# Fitting a minibinder to mitochondrial ribosome-recycling factor

A glycine lies partway along a helical stretch of mitochondrial ribosome-recycling factor, leaving a spot with no side chain among leucines, an isoleucine and a phenylalanine. This surface is our target, and the design facing it is a 93-residue minibinder with two helices joined by a loop.

Target sequence: MSYSRVILKMNVLLNSKTLSLIFLLGSLDSITVVTADGKLALNQISQISMKSPQLILVNMASFPECTAAAIKAIRESGMNLNPEVEGTLIRVPIPK

Starting binder: SEEEEEEREIRRIIRMLRRLIRLLRLIIQIIRRMIRRALRRIRNGNGEGEAQLRFLQRQLRRLRRLLAELEEDLRELERELEKVERQRRREQQ

Computed backbone of the complex, before any changes:
């Protein structure tokens, strides 16, 4: 057994940008958004997609009245995200 | 002793590997949820996301292969630890 090869695999995995992005996408899905109708998960009121490794889009077109609440929930999530709103589209830049 | 140091290093690697395997299983479940949502959108006539679906399917295959490799590495390390423990026991008798 080559311990160095196993350690190398683990280090490559831990430093993987792709895995970090996938984990972040999964975490965004479940953010609780406080709305006038109650608490909803972000993925219930938006479409979350990855436009690039550095940019996630949260589309609020189906529930535009919840856009401000969604922005607040993303900022308060503790993930150190700086969402930017453009109408009903929320742009979430991901630092390198 | 050299055997004690080897045993400690193997145990450390096993702990790290177990944590990493748990994390990888979590990420795989996240990808599976994303794939299910993308497939539902495509089935409902929303053609956007076929490229994203292919990307996610590629990542899922890659990560499942990596998980299988890490799980085999863990089994090999566990067997190696048993060998070192048996050898230490014989030397103490």
């Amino acid at each position: 057994m080559s311990y160095s090869r196993v350690i190398l695999k683990m280090n490559v995995l831990l430093n993987s940008k792709t895995l970090s992005l996938i984990f972040l996408l999964g975490s965004l899905d479940s953010i609780t958004v406080v709305t006038a109708d109650g608490k909803l998960a972000l993925n219930q009121i938006s479409q979350i997609s990855m436009k690039s490794p550095q940019l996630i889009l949260v589309n609020m077109a189906s529930f535009p009245e919840c856009t401000a609440a969604a922005i607040k929930a993303i900022r308060e999530s503790g993930m150190n995200l700086n969402p930017e709103v453009e109408g009903t589209l929320i742009r979430v830049p991901i630092p390198k | 002793s050299e055997e004690e140091e080897e045993e400690r290093e193997i145990r450390r690697i096993i702990r790290m590997l177990r944590r990493l395997i748990r994390l990888l299983r979590l990420i795989i479940q996240i990808i599976r949820r994303m794939i299910r949502r993308a497939l539902r959108r495509i089935r409902n006539g929303n053609g956007e996301g076929e490229a994203q679906l292919r990307f996610l399917q590629r990542q899922l295959r890659r990560l499942r292969r990596l998980l299988a490799e890490l799980e085999e590495d863990l089994r090999e390390l566990e067997r190696e630890l048993e060998k070192v423990e048996r050898q230490r026991r014989r030397e103490q008798q």

Every structure and binding verdict here comes from computation, with nothing measured. Each mutant is made from the best design so far, called the template, and compared with it.

## Along both binder helices

Leu17, in the binder's first helix, rests against the target's Met10. Would Leu17→Phe be preferred over the template for engaging the target?

Prediction: No, the template binds far better. The mutant has no reliable docked arrangement. A rigid ring is probably too bulky for the space leucine fills, so Leu17 stays.

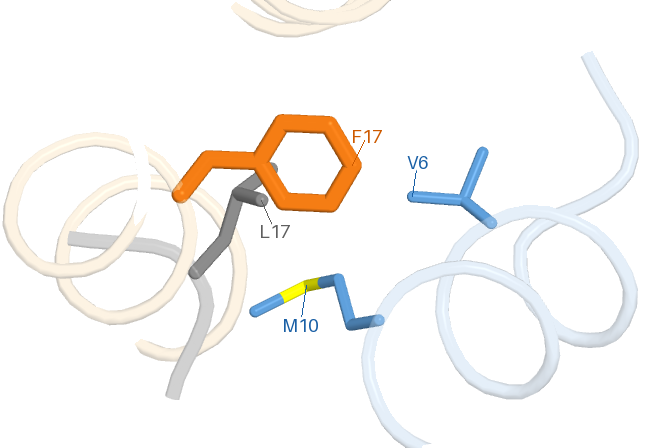
Leu17→Phe near the target's Val6 and Met10, with the old side chain gray, the new one orange and target residues blue. Throughout, dashed lines are the polar contacts of just the one model drawn; some don't hold up in repeat predictions, and the text doesn't count them.

In the second helix, Phe55 packs against the target's Met50. Does Phe55→Leu bind less or more avidly than the template?

Prediction: Less avidly. The mutant's position on the target becomes uncertain. Methionine sits well against aromatic rings, and the smaller leucine may be unable to reproduce that fit.

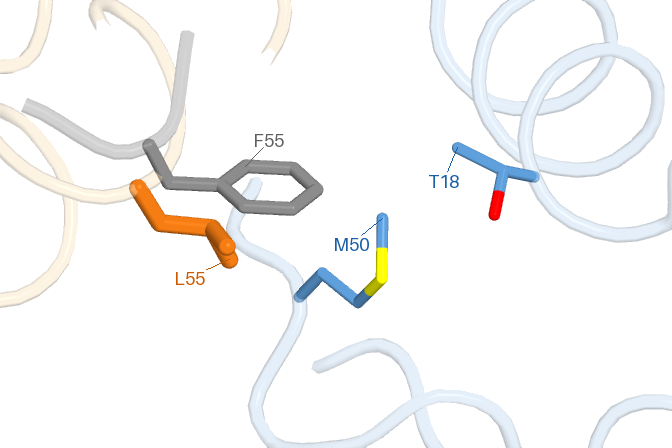
Phe55→Leu with the target's Thr18 and Met50.

Back on the first helix, Ile30 covers the target's glycine, Gly26. Could Ile30→Phe weaken the interaction?

Prediction: Yes, it likely does. No dependable complex emerges. A glycine lets a neighboring helix come close, which may leave too little room for a ring.

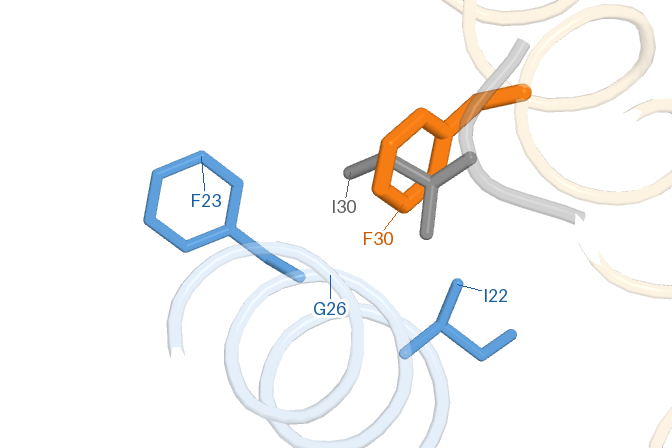
Ile30→Phe with the target's Ile22, Phe23 and Gly26.

Glu9, early in the first helix, has no lasting contact with the target. Is the effect of Glu9→Arg on affinity positive, negative or null?

Prediction: Null. The arginine only grazes the target's Tyr3, and reversing a charge this far toward the edge seems to matter little. The template keeps Glu9.

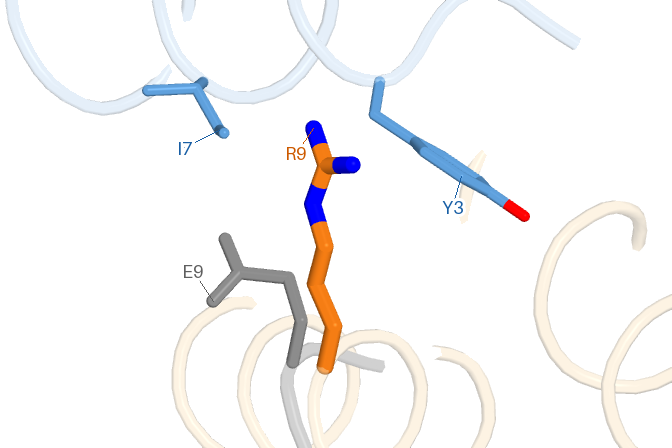
Glu9→Arg with the target's Tyr3 and Ile7.

Gln59, on the second helix, leans on the target's Thr18. Would Gln59→Arg compromise the binder's hold?

Prediction: Yes, severely. The mutant finds no convincing placement. Arginine is longer than glutamine and charged, and either feature could be hard to accommodate beside this largely nonpolar stretch of the target.

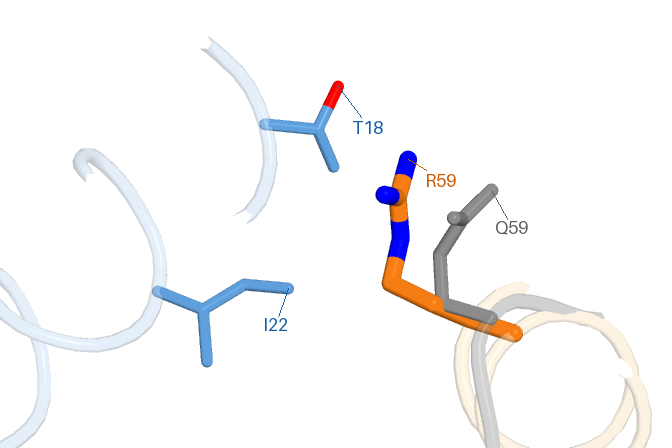
Gln59→Arg, laid onto the earlier design's pose, with the target's Thr18 and Ile22.

Ile30 still sits over the target's Gly26. What is the expected affinity change for Ile30→Ala?

Prediction: A decrease. Again the docking is uncertain. Alanine probably leaves a gap that glycine has no side chain to fill. With both a larger and a smaller residue faring worse, isoleucine looks well sized and remains.

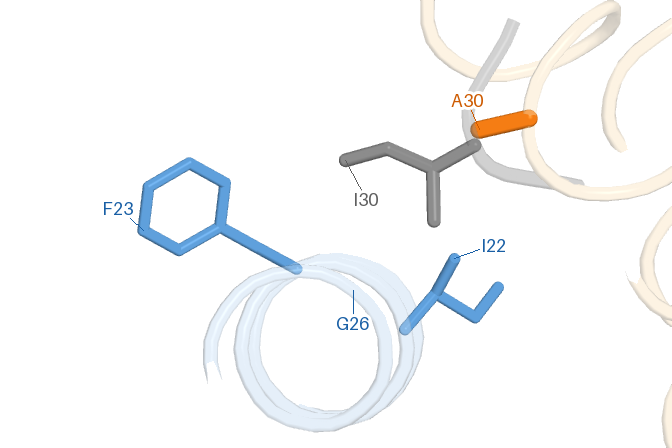
Ile30→Ala with the target's Ile22, Phe23 and Gly26.

## The first helix's far end and the interface margins

One turn further along, Met34 touches the target's Leu25. Would Met34→Phe be preferred over the template?

Prediction: Yes, it binds better. The ring keeps Leu25 and reaches Ile48 and Ser49 on a target strand, plausibly bridging helix and strand with its broad nonpolar face. The binder's Arg37 also gains a hydrogen bond to the backbone of the target's Ile48, while the target's Lys51 forms a salt bridge with binder Glu48 and packs against binder Gln52. Phe34 joins the template.

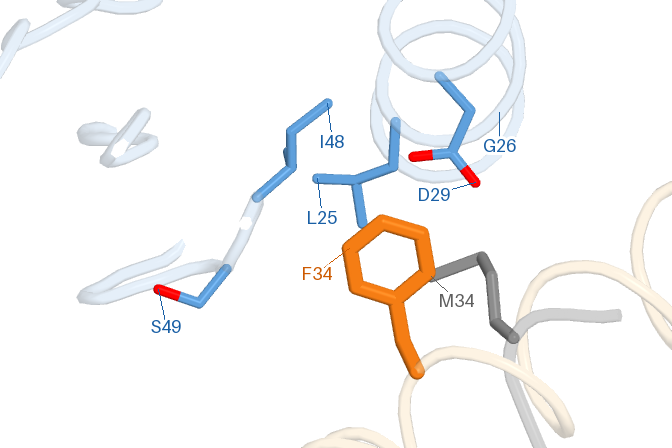
Met34→Phe with the target's Leu25, Gly26, Asp29, Ile48 and Ser49.

Arg19, in the first helix, makes no steady contact with the target. Does Arg19→Phe bind less or more avidly?

Prediction: About equally avidly. The phenylalanine finds no partner either, so its added hydrophobic surface apparently goes unused. Arg19 is retained.

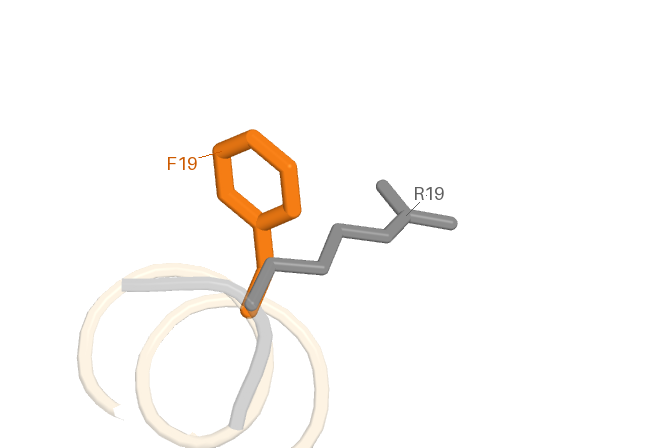
Arg19→Phe, with no target residue close enough to draw.

Glu76, on the second helix, lies against the target's Met1. Could Glu76→Asp weaken the interaction?

Prediction: Unlikely; it should stay similar. The shorter acid still reaches Met1. Elsewhere, the binder's Phe34 loses the target's Ser49, Arg37 loses its backbone hydrogen bond, and Gln52 leaves the target's Lys51, which suggests those contacts are dispensable. The template is unchanged.

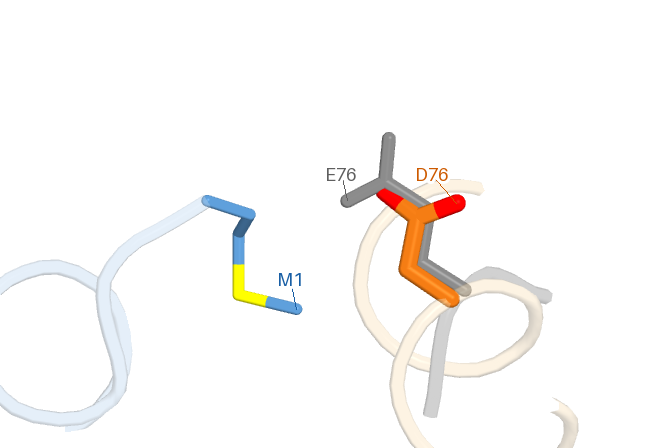
Glu76→Asp with the target's Met1.

In the current template, Glu9 just brushes the target's Ile7. Is the effect of Glu9→Lys on affinity positive, negative or null?

Prediction: Null. Lysine settles against the target's Tyr3, without a noticeable benefit. As with arginine, the position seems indifferent to the sign of its charge, and Glu9 stays.

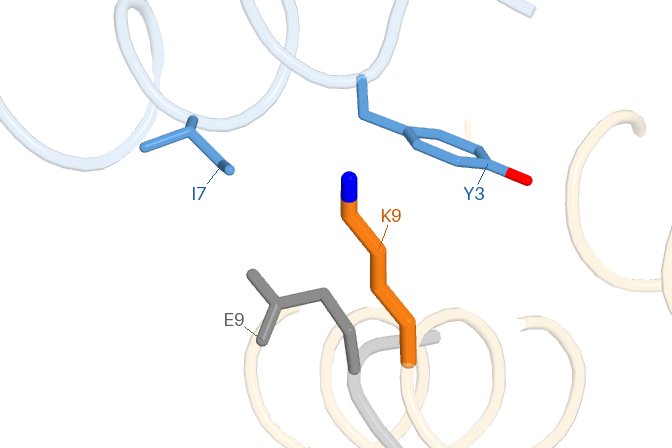
Glu9→Lys with the target's Tyr3 and Ile7.

## Facing the target's helices

Leu20, in the first helix, nestles among the target's Met10, Leu13 and Leu14. Would Leu20→Met compromise the hold?

Prediction: Unlikely; the hold probably stays the same. Methionine meets the same residues, presumably because it is flexible, nonpolar and close to leucine in size. The binder's Leu17 picks up the target's Val6, while some contacts around the target's strand lapse. Leu20 is kept.

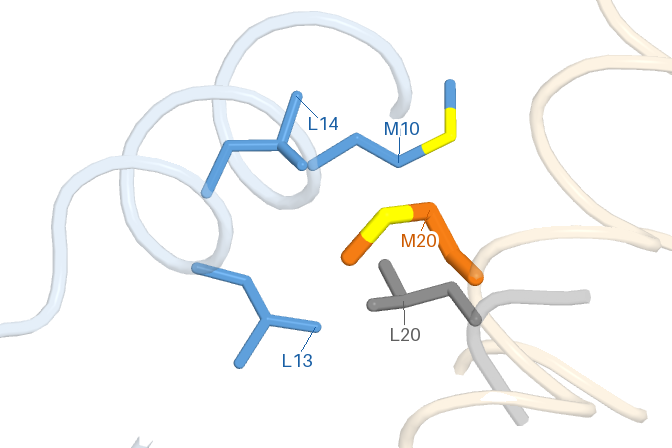
Leu20→Met with the target's Met10, Leu13 and Leu14.

Arg33, late in the first helix, forms a salt bridge with the target's Asp29. What is the expected affinity change for Arg33→Tyr?

Prediction: A decrease. Tyrosine packs against Asp29 and hydrogen-bonds to it, but a neutral hydroxyl is probably a poor substitute for a positive charge. Several contacts with the target's strand also go, including the salt bridge to Lys51. Arg33 remains.

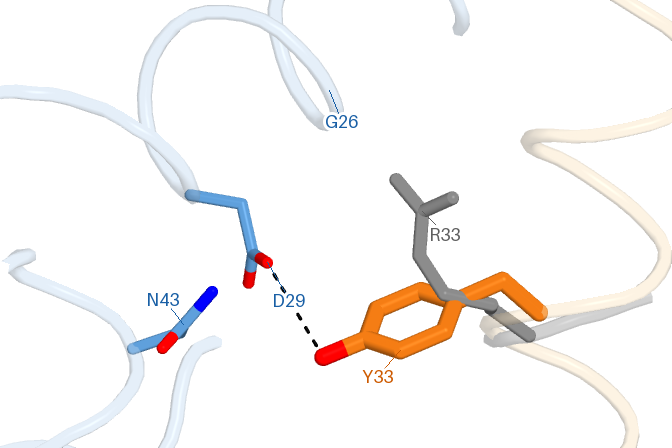
Arg33→Tyr with the target's Gly26, Asp29 and Asn43.

With Phe34 in the template, Ile30 touches the target's Ile22 as well as Gly26. Would Ile30→Phe be preferred in this setting?

Prediction: No, the template binds better. This time the contacts can be read: the ring keeps Gly26 but trades Ile22 for the target's Phe23. The binder's Phe34 shifts toward Gly26 and away from the target's Ile48 and Ser49. The extra bulk appears to disturb its neighbor's packing, and Ile30 stays.

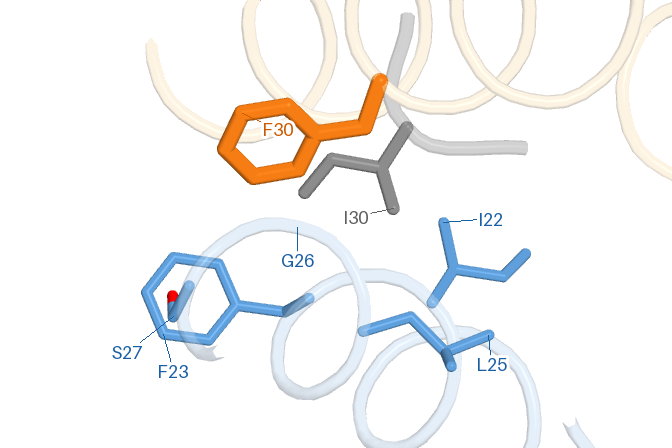
Ile30→Phe with the target's Ile22, Phe23, Leu25, Gly26 and Ser27.

## The binder's loop and the middle of the site

The binder's Glu48, in the loop, pairs with the target's Lys51. Does Glu48→Ile bind less or more avidly?

Prediction: About equally avidly. Isoleucine makes no steady contact, so the salt bridge disappears at little apparent cost. Exposed ion pairs compete with water and often contribute little, which may be the case here. The template keeps Glu48.

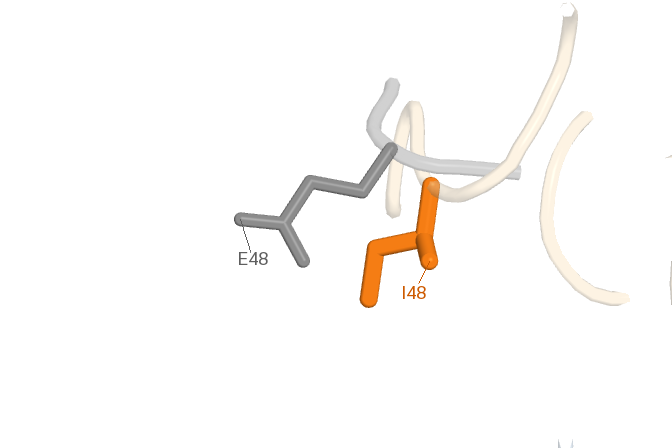
Glu48→Ile, with the old binder laid onto the new pose and no target residue close enough to draw.

The binder's Leu23, midway along the first helix, has no consistent partner on the target. Could Leu23→Tyr weaken the interaction?

Prediction: Unlikely; it should strengthen it greatly. Tyrosine packs against the target's Leu19 and Phe23, and the binder's Leu26 now meets that phenylalanine too. On the second helix, Phe55 gains the target's Thr18 and Gln59 gains its Ile22, although binder Leu24 loses target Leu13. The longer aromatic side chain probably covers a hydrophobic patch that leucine could not reach. Tyr23 enters the template.

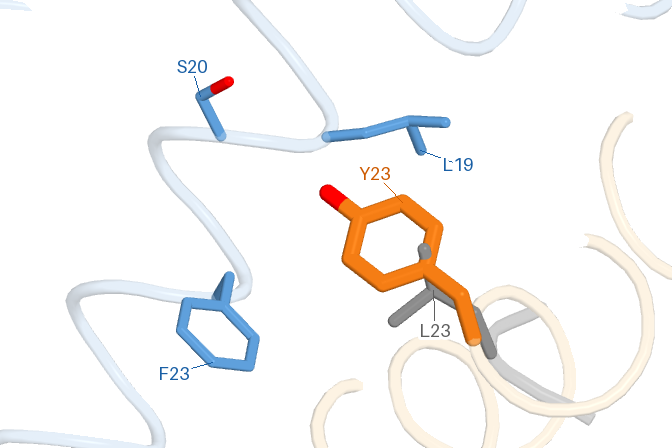
Leu23→Tyr with the target's Leu19, Ser20 and Phe23.

Gln52, near the start of the second helix, now rests on the target's Met50. Is the effect of Gln52→Glu on affinity positive, negative or null?

Prediction: Positive. Glutamate keeps Met50 and adds the target's Ser49. The binder's Glu48 pairs with the target's Lys51 in this model, while binder Leu70 loses target Lys9. A negative charge near Lys51 may help, though Glu52 makes no salt bridge itself and the contacts only partly explain the gain. Glu52 is carried forward.

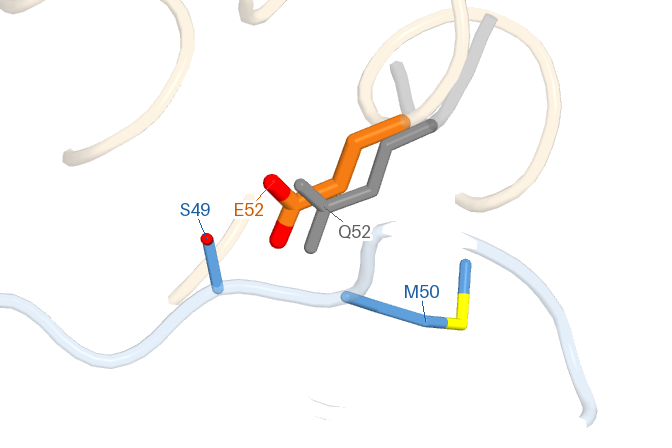
Gln52→Glu with the target's Ser49 and Met50.

Gly47, in the binder's loop, stays clear of the target. Would Gly47→Glu compromise the hold?

Prediction: Unlikely; the hold probably stays the same. The glutamate engages nothing, so simply adding negative charge to the loop does not seem to help. Gly47 is left in place.

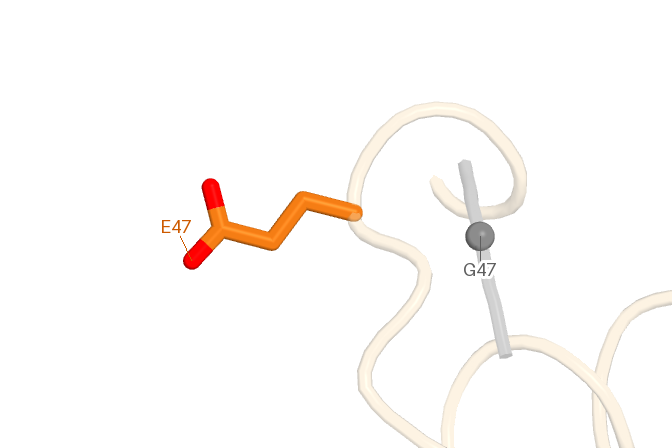
Gly47→Glu, with the old binder laid onto the new pose and no target residue close enough to draw.

The binder's Tyr23 lies against the target's Leu19 and Phe23. What is the expected affinity change for Tyr23→Gln?

Prediction: A decrease. Glutamine gives up both partners and only skims the target's Leu14, and binder Gln59 loses target Ile22. Since leucine and glutamine both fall short of tyrosine, the ring's reach and broad face are the likely advantage. Tyr23 stays.

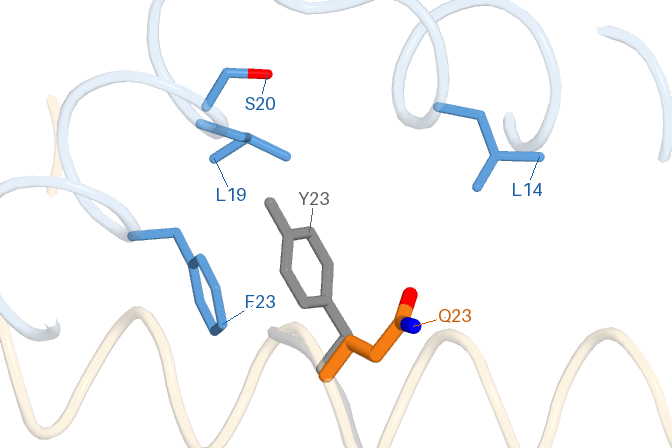
Tyr23→Gln with the target's Leu14, Leu19, Ser20 and Phe23.

## What this target asks of a binder

The best design carries Leu23→Tyr/Met34→Phe/Gln52→Glu. It is predicted to bind far better than the starting binder, with a confidently modelled interface.

Final binder: SEEEEEEREIRRIIRMLRRLIRYLRLIIQIIRRFIRRALRRIRNGNGEGEAELRFLQRQLRRLRRLLAELEEDLRELERELEKVERQRRREQQ

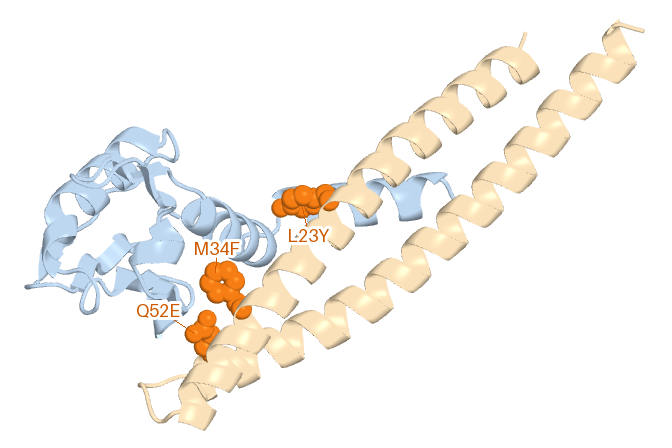
The whole final complex, with the target pale blue, the binder pale orange and the side chains that differ from the start as orange spheres.

The predictions favor a long hydrophobic face with aromatic rings in particular places: binder Tyr23 against the target's Leu19 and Phe23, Phe34 between its Leu25 and Ile48, and Phe55 on its Met50. Medium-sized nonpolar side chains suit the rest of the tested core, with leucine at binder position 17 against the target's Met10, leucine or methionine at 20, and isoleucine at 30 over the target's Gly26.

Among polar residues, the models favor binder Arg33 opposite the target's Asp29, Glu52 beside its Ser49 and Met50, and Gln59 against its Thr18 and Ile22. Binder positions 9, 19, 47, 48 and 76 tolerate the changes tried but gain nothing from them.

The predictions argue against phenylalanine at binder positions 17 and 30, arginine at 59, and tyrosine in place of the charge at 33. They also disfavor smaller side chains at 23, 30 and 55, where the target's surface appears to need covering.